User: A phenylalanine on a strand, with nonpolar residues and charged loops nearby, marks this site on a CheX-like chemotaxis phosphatase domain protein from Bacteriovoracales.

The target sequence is: MGMVERITKSHFSVLAFSGDIDLDCVKSLSMIFDAILEDEKDKLIILDFKSVEFVSPKIYNEIFRLFKSAEDKSILIYTINARSKLIRELKSDYADERFNFTDSISKRLQELNLKKKRIELDVNFVNPFIQAAIDTFGVQANLKVLPGKVSKAKDFESYEIGLIGSIDVQNEQFNGRLLICFPDIVFINIYNQIFGEDYTELNEDVKDAIAEFTNITLGQAKATLNQNRGIVIDRAIPSVLLRENFSEIELGKYESLMIPLATKLGSFYIYILLGANE

The starting 73-residue minibinder is: MTREEKLAIIIEIIEDYEEDHDVTIDDYWDAMESGMPVAEFKKQYPNAADDDDDDDDPWDIFYFFILALQSLQ

Here is the predicted structure of the unmutated complex.
Amino acid sequence: MGMVERITKSHFSVLAFSGDIDLDCVKSLSMIFDAILEDEKDKLIILDFKSVEFVSPKIYNEIFRLFKSAEDKSILIYTINARSKLIRELKSDYADERFNFTDSISKRLQELNLKKKRIELDVNFVNPFIQAAIDTFGVQANLKVLPGKVSKAKDFESYEIGLIGSIDVQNEQFNGRLLICFPDIVFINIYNQIFGEDYTELNEDVKDAIAEFTNITLGQAKATLNQNRGIVIDRAIPSVLLRENFSEIELGKYESLMIPLATKLGSFYIYILLGANE
Amino acid sequence: MTREEKLAIIIEIIEDYEEDHDVTIDDYWDAMESGMPVAEFKKQYPNAADDDDDDDDPWDIFYFFILALQSLQ
């Protein structure tokens, strides 16, 4: 049985849901919407789906009618914290767009940030790697990822990077490296969230995990690049680099870009190193 | 509703939320970009969390605010 609770703020409400969103839940929601609309204080309703397990297709028409009644009064509706599985189920029913999930907003933000960069980015080349990182850590760690402003890459010490997953990309048209870079504590925190551990320093389990996440993240991006640009990428296993090995990467040899990716557990960085063939 | 109307609504809500919680969206943005853990953010800005519900993580609300602002610009 699903439940909904209203948390009132000055000019918006957060509606916290739990369980299955069924007819009984929607009846309670309808009473809350009636109160919000009568009150005339709220300009935004945030639906918090952190604890939502299922949305019954039988209630789509009812809930969308409630959304329309709020929209007719110029009240914005957004949904946060929904699990990736739930969003996919709603998408398969063609019902996901009306919820205005934050995942859709995050994807639009990524596209806007890429288009504002004018000097060295090819949006079709960079976007697959950013999207793959967002998807990987969203699914694996239930972790919101906010891509930041792309800039020239600074040395790894400037961002306290201690751990790098690396994949080489080479064909007749270009030569490059793709790096997913973490401060030690950031990746340890991500690992702990995924596996329920309390590690405070690097160990073999954590080091093994970065290779797997590098392979997942960059492999997804590579597959997209093959489709869009015909880039032939070897099946090479990603390299994992620690601080004593960072000298293997000569940043000055490359045209380099860095994309910061912020999370509540800390920031990590994608470096895109594009070189002229020598 | 137009993009400008949505943006005006979100900005007003953010400004009221900032006043109520004595923390700005810029404070949150700077903390996120620096990699500040949530526990440290809560210690530095003790009013950022509401009394009503420990599940109202200020990270989630300000994260939404940043996404909404930037998507509407």
């Amino acid at each position: 049985m699903g439940m909904v609770e209203r948390i009132t703020k000055s000019h918006f409400s957060v509606l916290a849901f739990s369980g299955d969103i069924d007819l009984d839940c929607v009846k309670s929601l309808s009473m809350i919407f009636d109160a919000i609309l009568e009150d005339e204080k709220d300009k935004l309703i945030i639906l918090d789906f952190k604890s939502v397990e299922f949305v019954s297709p039988k209630i789509y028409n009812e809930i969308f009618r409630l959304f329309k009644s709020a929209e007719d009064k110029s009240i914005l509706i957004y949904t946060i914290n929904a699990r990736s599985k739930l969003i996919r189920e709603l998408k398969s029913d063609y019902a996901d767009e009306r919820f205005n999930f934050t995942d859709s907003i995050s994807k639009r933000l990524q596209e806007l940030n890429l288009k504002k960069k004018r000097i060295e980015l090819d949006v079709n080349f960079v976007n697959p790697f950013i999207q793959a990182a967002i998807d990987t850590f969203g699914v694996q760690a239930n972790l919101k990822v906010l891509p930041g402003k792309v800039s020239k890459a600074k040395d790894f010490e400037s961002y306290e990077i201690g751990l790098i997953g690396s994949i080489d990309v080479q064909n007749e048209q270009f030569n490059g490296r793709l790096l997913i870079c973490f401060p030690d504590i950031v990746f340890i925190n991500i690992y702990n969230q995924i596996f329920g551990e309390d590690y405070t320093e690097l160990n073999e389990d954590v080091k093994d995990a970065i290779a797997e996440f590098t392979n997942i993240t960059l492999g997804q991006a590579k597959a997209t690049l093959n489709q869009n640009r015909g880039i032939v990428i070897d099946r090479a296993i990603p390299s994992v680099l620690l601080r004593e090995n960072f000298s293997e990467i000569e940043l000055g040899k490359y045209e380099s870009l860095m994309i910061p990716l912020a999370t509540k557990l800390g920031s990590f960085y994608i470096y895109i190193l594009l070189g002229a063939n020598e | 509703m137009t993009r400008e109307e949505k943006l005006a609504i979100i900005i007003e809500i953010i400004e009221d939320y900032e006043e109520d919680h004595d923390v700005t969206i810029d404070d949150y943005w700077d903390a996120m970009e620096s990699g500040m853990p949530v526990a440290e953010f809560k210690k530095q800005y003790p009013n950022a969390a509401d009394d009503d519900d420990d599940d109202d993580d200020p990270w989630d609300i300000f994260y939404f605010f940043i996404l909404a602002l930037q998507s509407l610009q």

How are candidates judged?

Model: Each is compared with the baseline, the best design so far. All structures and binding outcomes here come from prediction rather than experiment.

User: The first candidate puts glycine in place of binder Asp16, which hydrogen-bonds to target His11, and leucine in place of Phe64, which lies against target Leu44, Ile46, Tyr78 and Ile80. What is the expected effect?

Model: It is expected to diminish binding, so the baseline stays. No reliable pose emerges. Glycine may loosen the binder's first helix, and leucine may underfill the nonpolar patch.

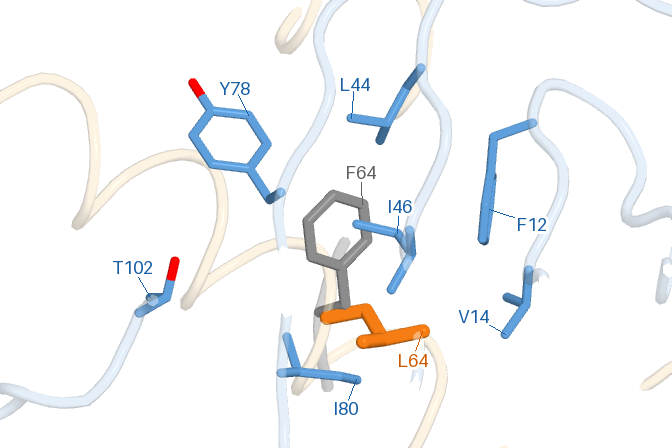
Leucine (orange) in place of binder Phe64 (gray), with target residues in blue, including Leu44, Ile46, Tyr78 and Ile80. Here and below, any dashes link polar atoms that lie close in one sampled model; the description keeps to bonds found in a majority of the models.

User: Binder Met1 touches target Ser74 and Leu76, and binder Asp50 forms a salt bridge with target Lys9. Is binding worse or better with serine in place of Met1 and tryptophan in place of Asp50?

Model: Worse, most likely, so neither is kept. The modelled placement is uncertain, but losing either a nonpolar contact or a charge pair could be responsible.

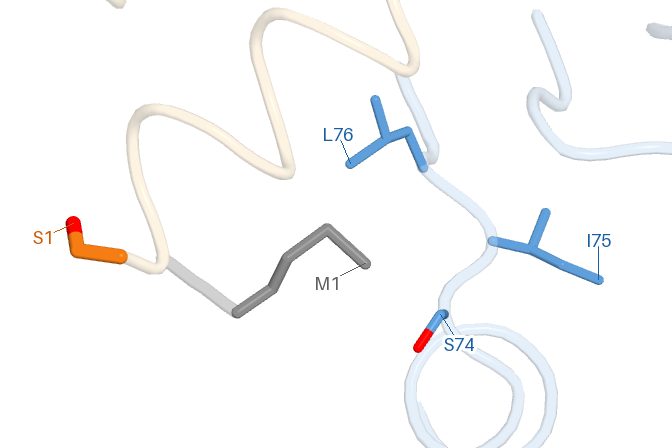
Serine in place of binder Met1, overlaid on the earlier pose beside target Ser74, Ile75 and Leu76.

User: Does tyrosine in place of Asp57, which sits in the binder's fourth helix without a stable target contact, disrupt association?

Model: No, association is predicted to improve, and this becomes the baseline. The binder shifts, yet Tyr57 finds no consistent partner and some contacts elsewhere disappear, so the contacts leave the gain unexplained.

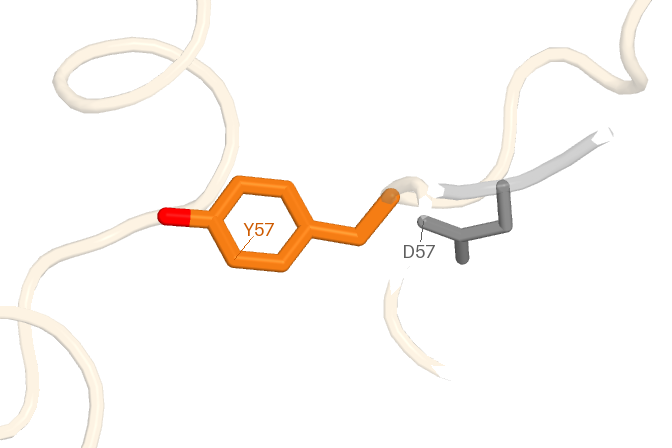
Tyrosine in place of binder Asp57, with the old binder overlaid on the new pose and no target residue close enough to draw.

User: Binder Asp16 still bonds to target His11, while Trp29, in the binder's second helix, has no regular partner. What is the expected outcome of histidine in place of Asp16 and arginine in place of Trp29?

Model: Probably greatly diminished binding, and both are dropped. With no dependable pose predicted, neither replacement can be singled out.

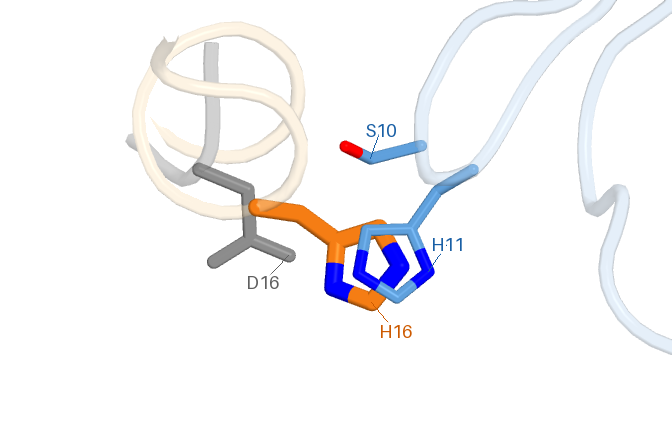
Histidine in place of binder Asp16, overlaid on the earlier pose near target Ser10 and His11.

User: Binder Glu12 pairs with target Lys43, and binder Asp20 hydrogen-bonds to target Ser10. What do histidine in place of Glu12 and serine in place of Asp20 do?

Model: Nothing notable; predicted binding holds steady, and the baseline stays. Both interactions go, binder His12 grazes target His11, and binder Asp16 switches its hydrogen bond to target Ser10. These polar contacts seem exchangeable.

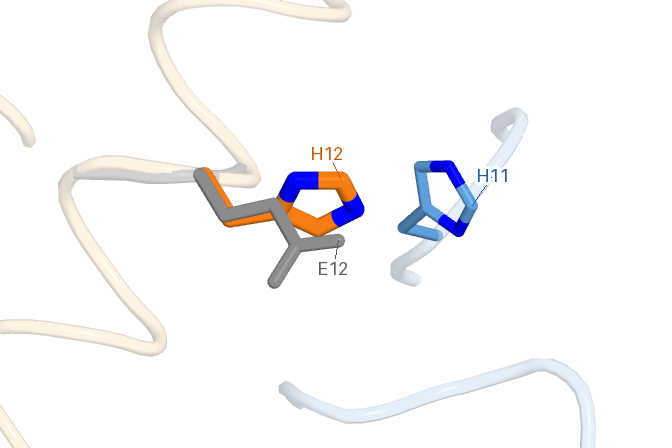
Histidine in place of binder Glu12 beside target His11, with the old binder overlaid on the new pose.

User: Binder Ile13 rests against target Phe12, Lys43 and Leu44, while binder Pro58 makes no lasting contact. Where does a candidate with valine in place of each stand?

Model: Ahead of the baseline in the predictions, so both carry forward. Val13 keeps the same partners, and binder Ile9 and Glu12 settle against target Lys43. The smaller side chain may allow a closer fit, or removing proline may steady the fourth helix.

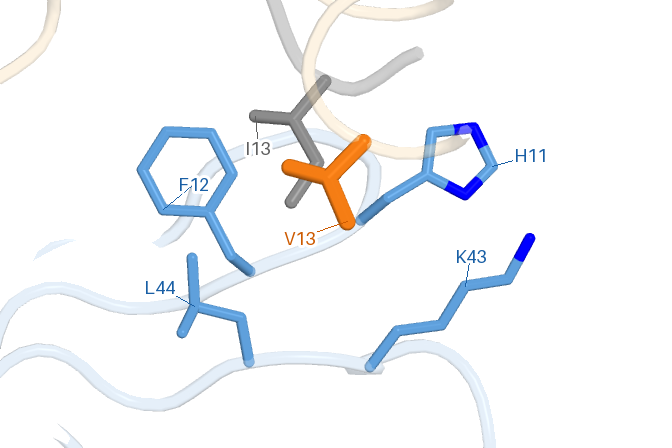
Valine in place of binder Ile13, with target His11, Phe12, Lys43 and Leu44.

User: Binder Tyr63 now meets target Ser104, Ile105 and Arg108, while binder Phe64 covers its nonpolar patch and target Thr102. What effect is expected from phenylalanine in place of Tyr63 and tyrosine in place of Phe64?

Model: Binding is expected to fall sharply, and neither is kept. No convincing pose forms. Burying a new hydroxyl among nonpolar side chains could be costly, though removing the hydroxyl of Tyr63 may also matter.

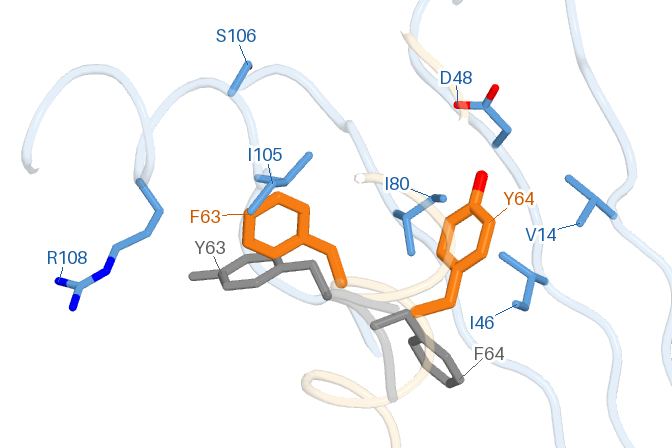
Phenylalanine in place of binder Tyr63 and tyrosine in place of Phe64, overlaid on the earlier pose near target Ile46, Ile80, Ile105 and Arg108.

User: Is binding worse or better when tyrosine in place of Phe64 comes with glutamine in place of binder Lys6, which leans on target Leu76?

Model: Much worse, according to the prediction, so the baseline holds. The pose is again unresolved, and suspicion falls on the shared tyrosine.

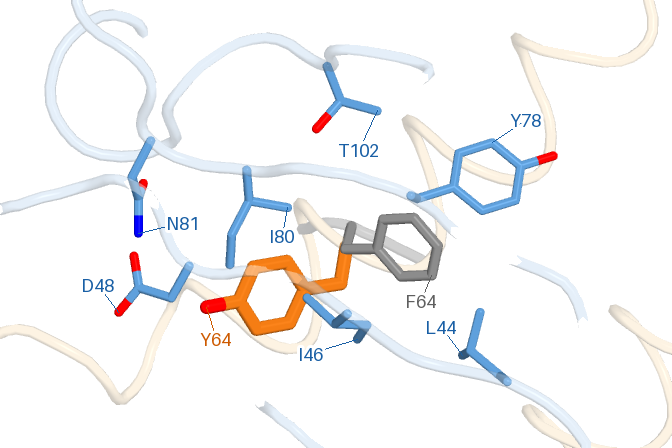
Tyrosine in place of binder Phe64, overlaid on the earlier pose near target Leu44, Ile46, Tyr78 and Ile80.

User: Take glutamine in place of binder Asp16, the partner of target His11, and isoleucine in place of Tyr63, which lies along the target helix bearing Ile105. Do they disrupt association?

Model: No, modelled association is promoted, and both join the baseline. Gln16 touches target His11 without the hydrogen bond, and Ile63 meets target Ile105, Arg108 and Leu109. As the pose shifts, binder Trp29 reaches target Leu112 and binder Leu67 reaches target Ile105. Broader nonpolar contact with that helix may explain the gain, though neither replacement is isolated.

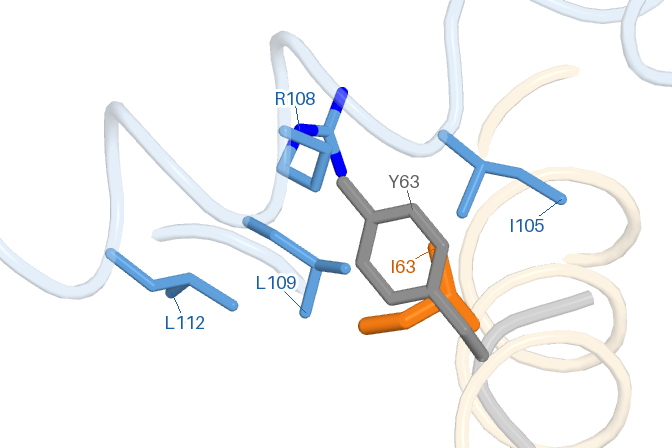
Isoleucine in place of binder Tyr63 near target Ile105, Arg108, Leu109 and Leu112, with the old binder overlaid on the new pose.

User: Binder Ala68 and Ser71 only brush target Tyr78. What is the expected outcome of leucine in place of Ala68 and lysine in place of Ser71?

Model: Probably diminished binding, the prediction says, so the pair is dropped. Leu68 rests on target Tyr78 and Lys71 skims target Phe101, but binder Val13 loses target Leu44, and binder Asp60 trades a hydrogen bond to target Asn81 for a salt bridge with target Lys50. The combined bulk may disturb the fit.

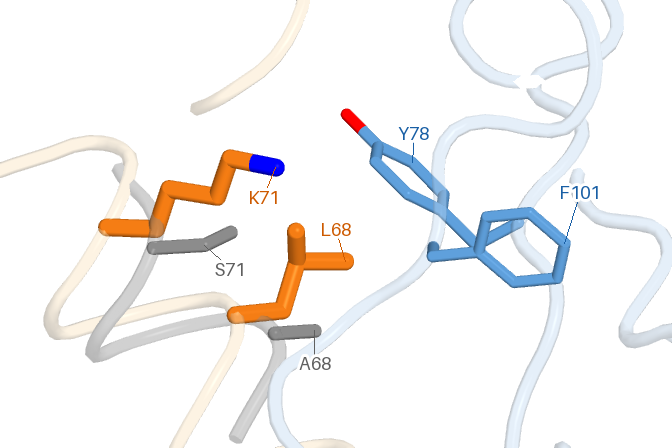
Leucine in place of binder Ala68 and lysine in place of Ser71, with target Tyr78 and Phe101.

User: In this baseline, binder Arg3 pairs with target Glu160, and binder Tyr57 touches target Ile7, Val14 and Asp48, hydrogen-bonding to the last. What do histidine in place of Arg3 and serine in place of Tyr57 do?

Model: They weaken predicted binding and are discarded. Neither new residue holds a target contact. Serine is probably too short to stand in for the ring, and the lost salt bridge may contribute.

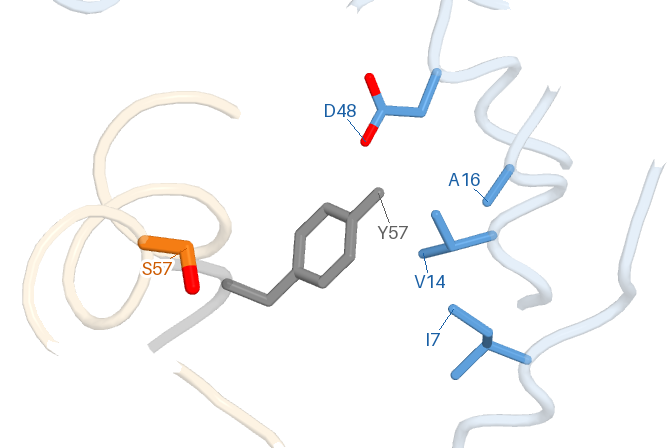
Serine in place of binder Tyr57, with target Ile7, Val14, Ala16 and Asp48.

User: Binder Glu33 just reaches target Lys116, and binder Phe64 still occupies its patch. Where does a candidate with aspartate in place of Glu33 and tyrosine in place of Phe64 stand?

Model: Far behind the baseline as computed, with no trustworthy pose, so it is set aside. Tyr64 now accompanies a large loss alongside three different replacements, suggesting that the patch tolerates its hydroxyl poorly.

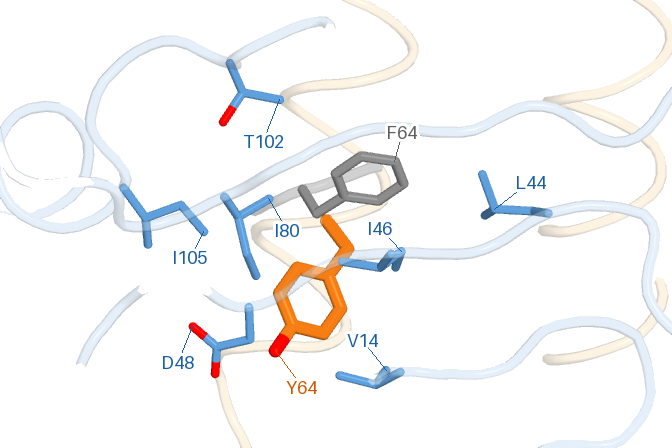
Tyrosine in place of binder Phe64, overlaid on the earlier pose near target Ile46, Ile80, Thr102 and Ile105.

User: What effect is expected from phenylalanine in place of binder Val13, which contacts target Phe12 and Leu44, and glycine in place of Tyr57, the partner of target Ile7, Val14 and Asp48?

Model: Binding is expected to drop steeply, so the baseline stays. The binder cannot be placed reliably. Phenylalanine may crowd a space that accepts valine or isoleucine, while glycine removes the ring and may destabilize its helix.

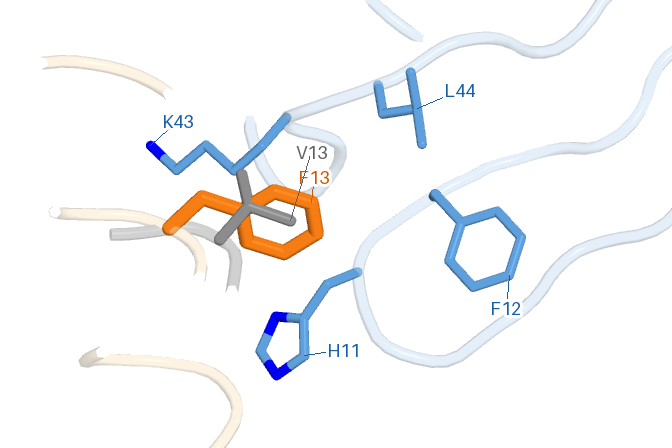
Phenylalanine in place of binder Val13, with target His11, Phe12, Lys43 and Leu44.

User: Binder Phe65 lies against target Phe12, and binder Ala68 hardly reaches target Tyr78. Is binding worse or better with leucine in place of each?

Model: Better, most likely, and both are adopted. In the shifted model, Leu65 retains target Phe12 and Leu68 engages target Tyr78 and Ile105. Binder Met36 and Pro37 reach target Lys116 and Glu120 respectively, although the salt bridges to target Lys43 and Lys50 go. Since Leu68 also appears in a losing candidate, its value may depend on its neighbours, with the smaller Leu65 perhaps making room.

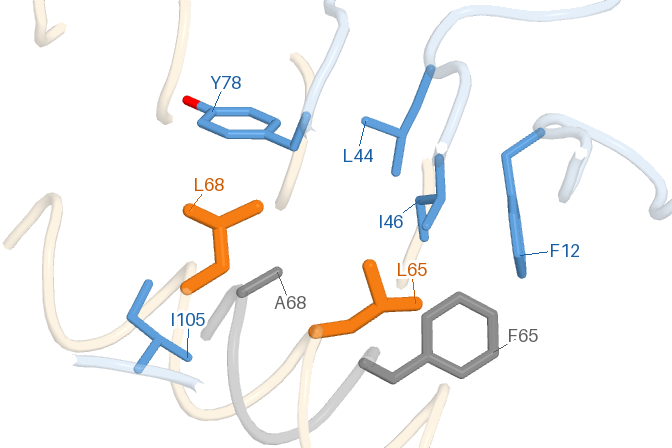
Leucines in place of binder Phe65 and Ala68, with target Phe12, Leu44, Ile46, Tyr78 and Ile105.

User: Binder Asp53 forms a salt bridge with target Lys9, and binder Gln70 has no stable partner. Do glutamate in place of Asp53 and leucine in place of Gln70 disrupt association?

Model: Yes, predicted association is severely disrupted, and neither is kept. Glu53 preserves the bridge, but hydrogen bonds from binder Met36 to target Lys116 and from binder Trp59 to target Asn113 disappear. The local contacts do not explain so large a loss.

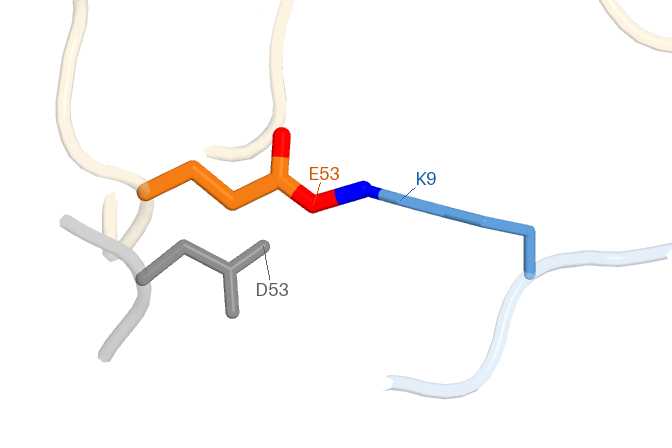
Glutamate in place of binder Asp53, with target Lys9.

User: Which design is best overall?

Model: The one carrying Val13, Gln16, Tyr57, Val58, Ile63, Leu65 and Leu68, which has a confidently modelled interface and is predicted to bind far better than the start: MTREEKLAIIIEVIEQYEEDHDVTIDDYWDAMESGMPVAEFKKQYPNAADDDDDDDYVWDIFIFLILLLQSLQ

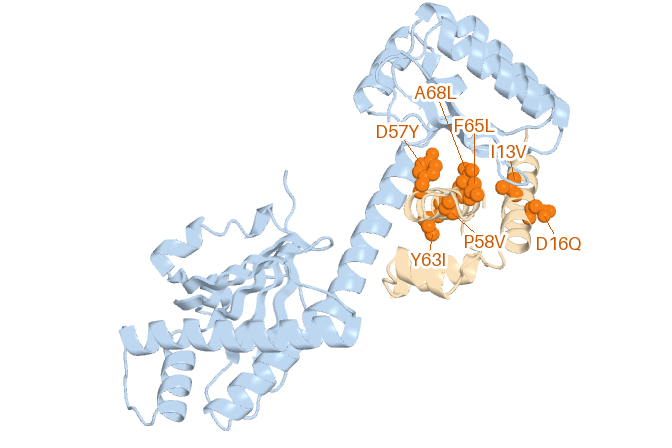
The final complex, with the target pale blue, the binder pale orange and side chains that differ from the start as orange spheres.

User: What does this target want from a binder?

Model: The predictions favor a closely fitted nonpolar face. Binder Phe64 sits against target Ile46, Ile80, Thr102 and Ile105. Moderately sized aliphatic side chains at binder positions 13, 65 and 68 cover target Phe12, Leu44 and Tyr78, while binder Ile63, Leu67 and Trp29 line the target helix from Ile105 to Leu112. Around them, the favored design covers target Leu76, offers Tyr57 to target Val14 and Asp48, and keeps aspartates near target Lys9. The salt bridge to target Lys43 appears dispensable.

The predictions argue most strongly against tyrosine at binder position 64. More tentatively, since each comes paired with another replacement, they disfavor leucine at 64, an aromatic ring at 13, very small residues at 57 and lysine at 71.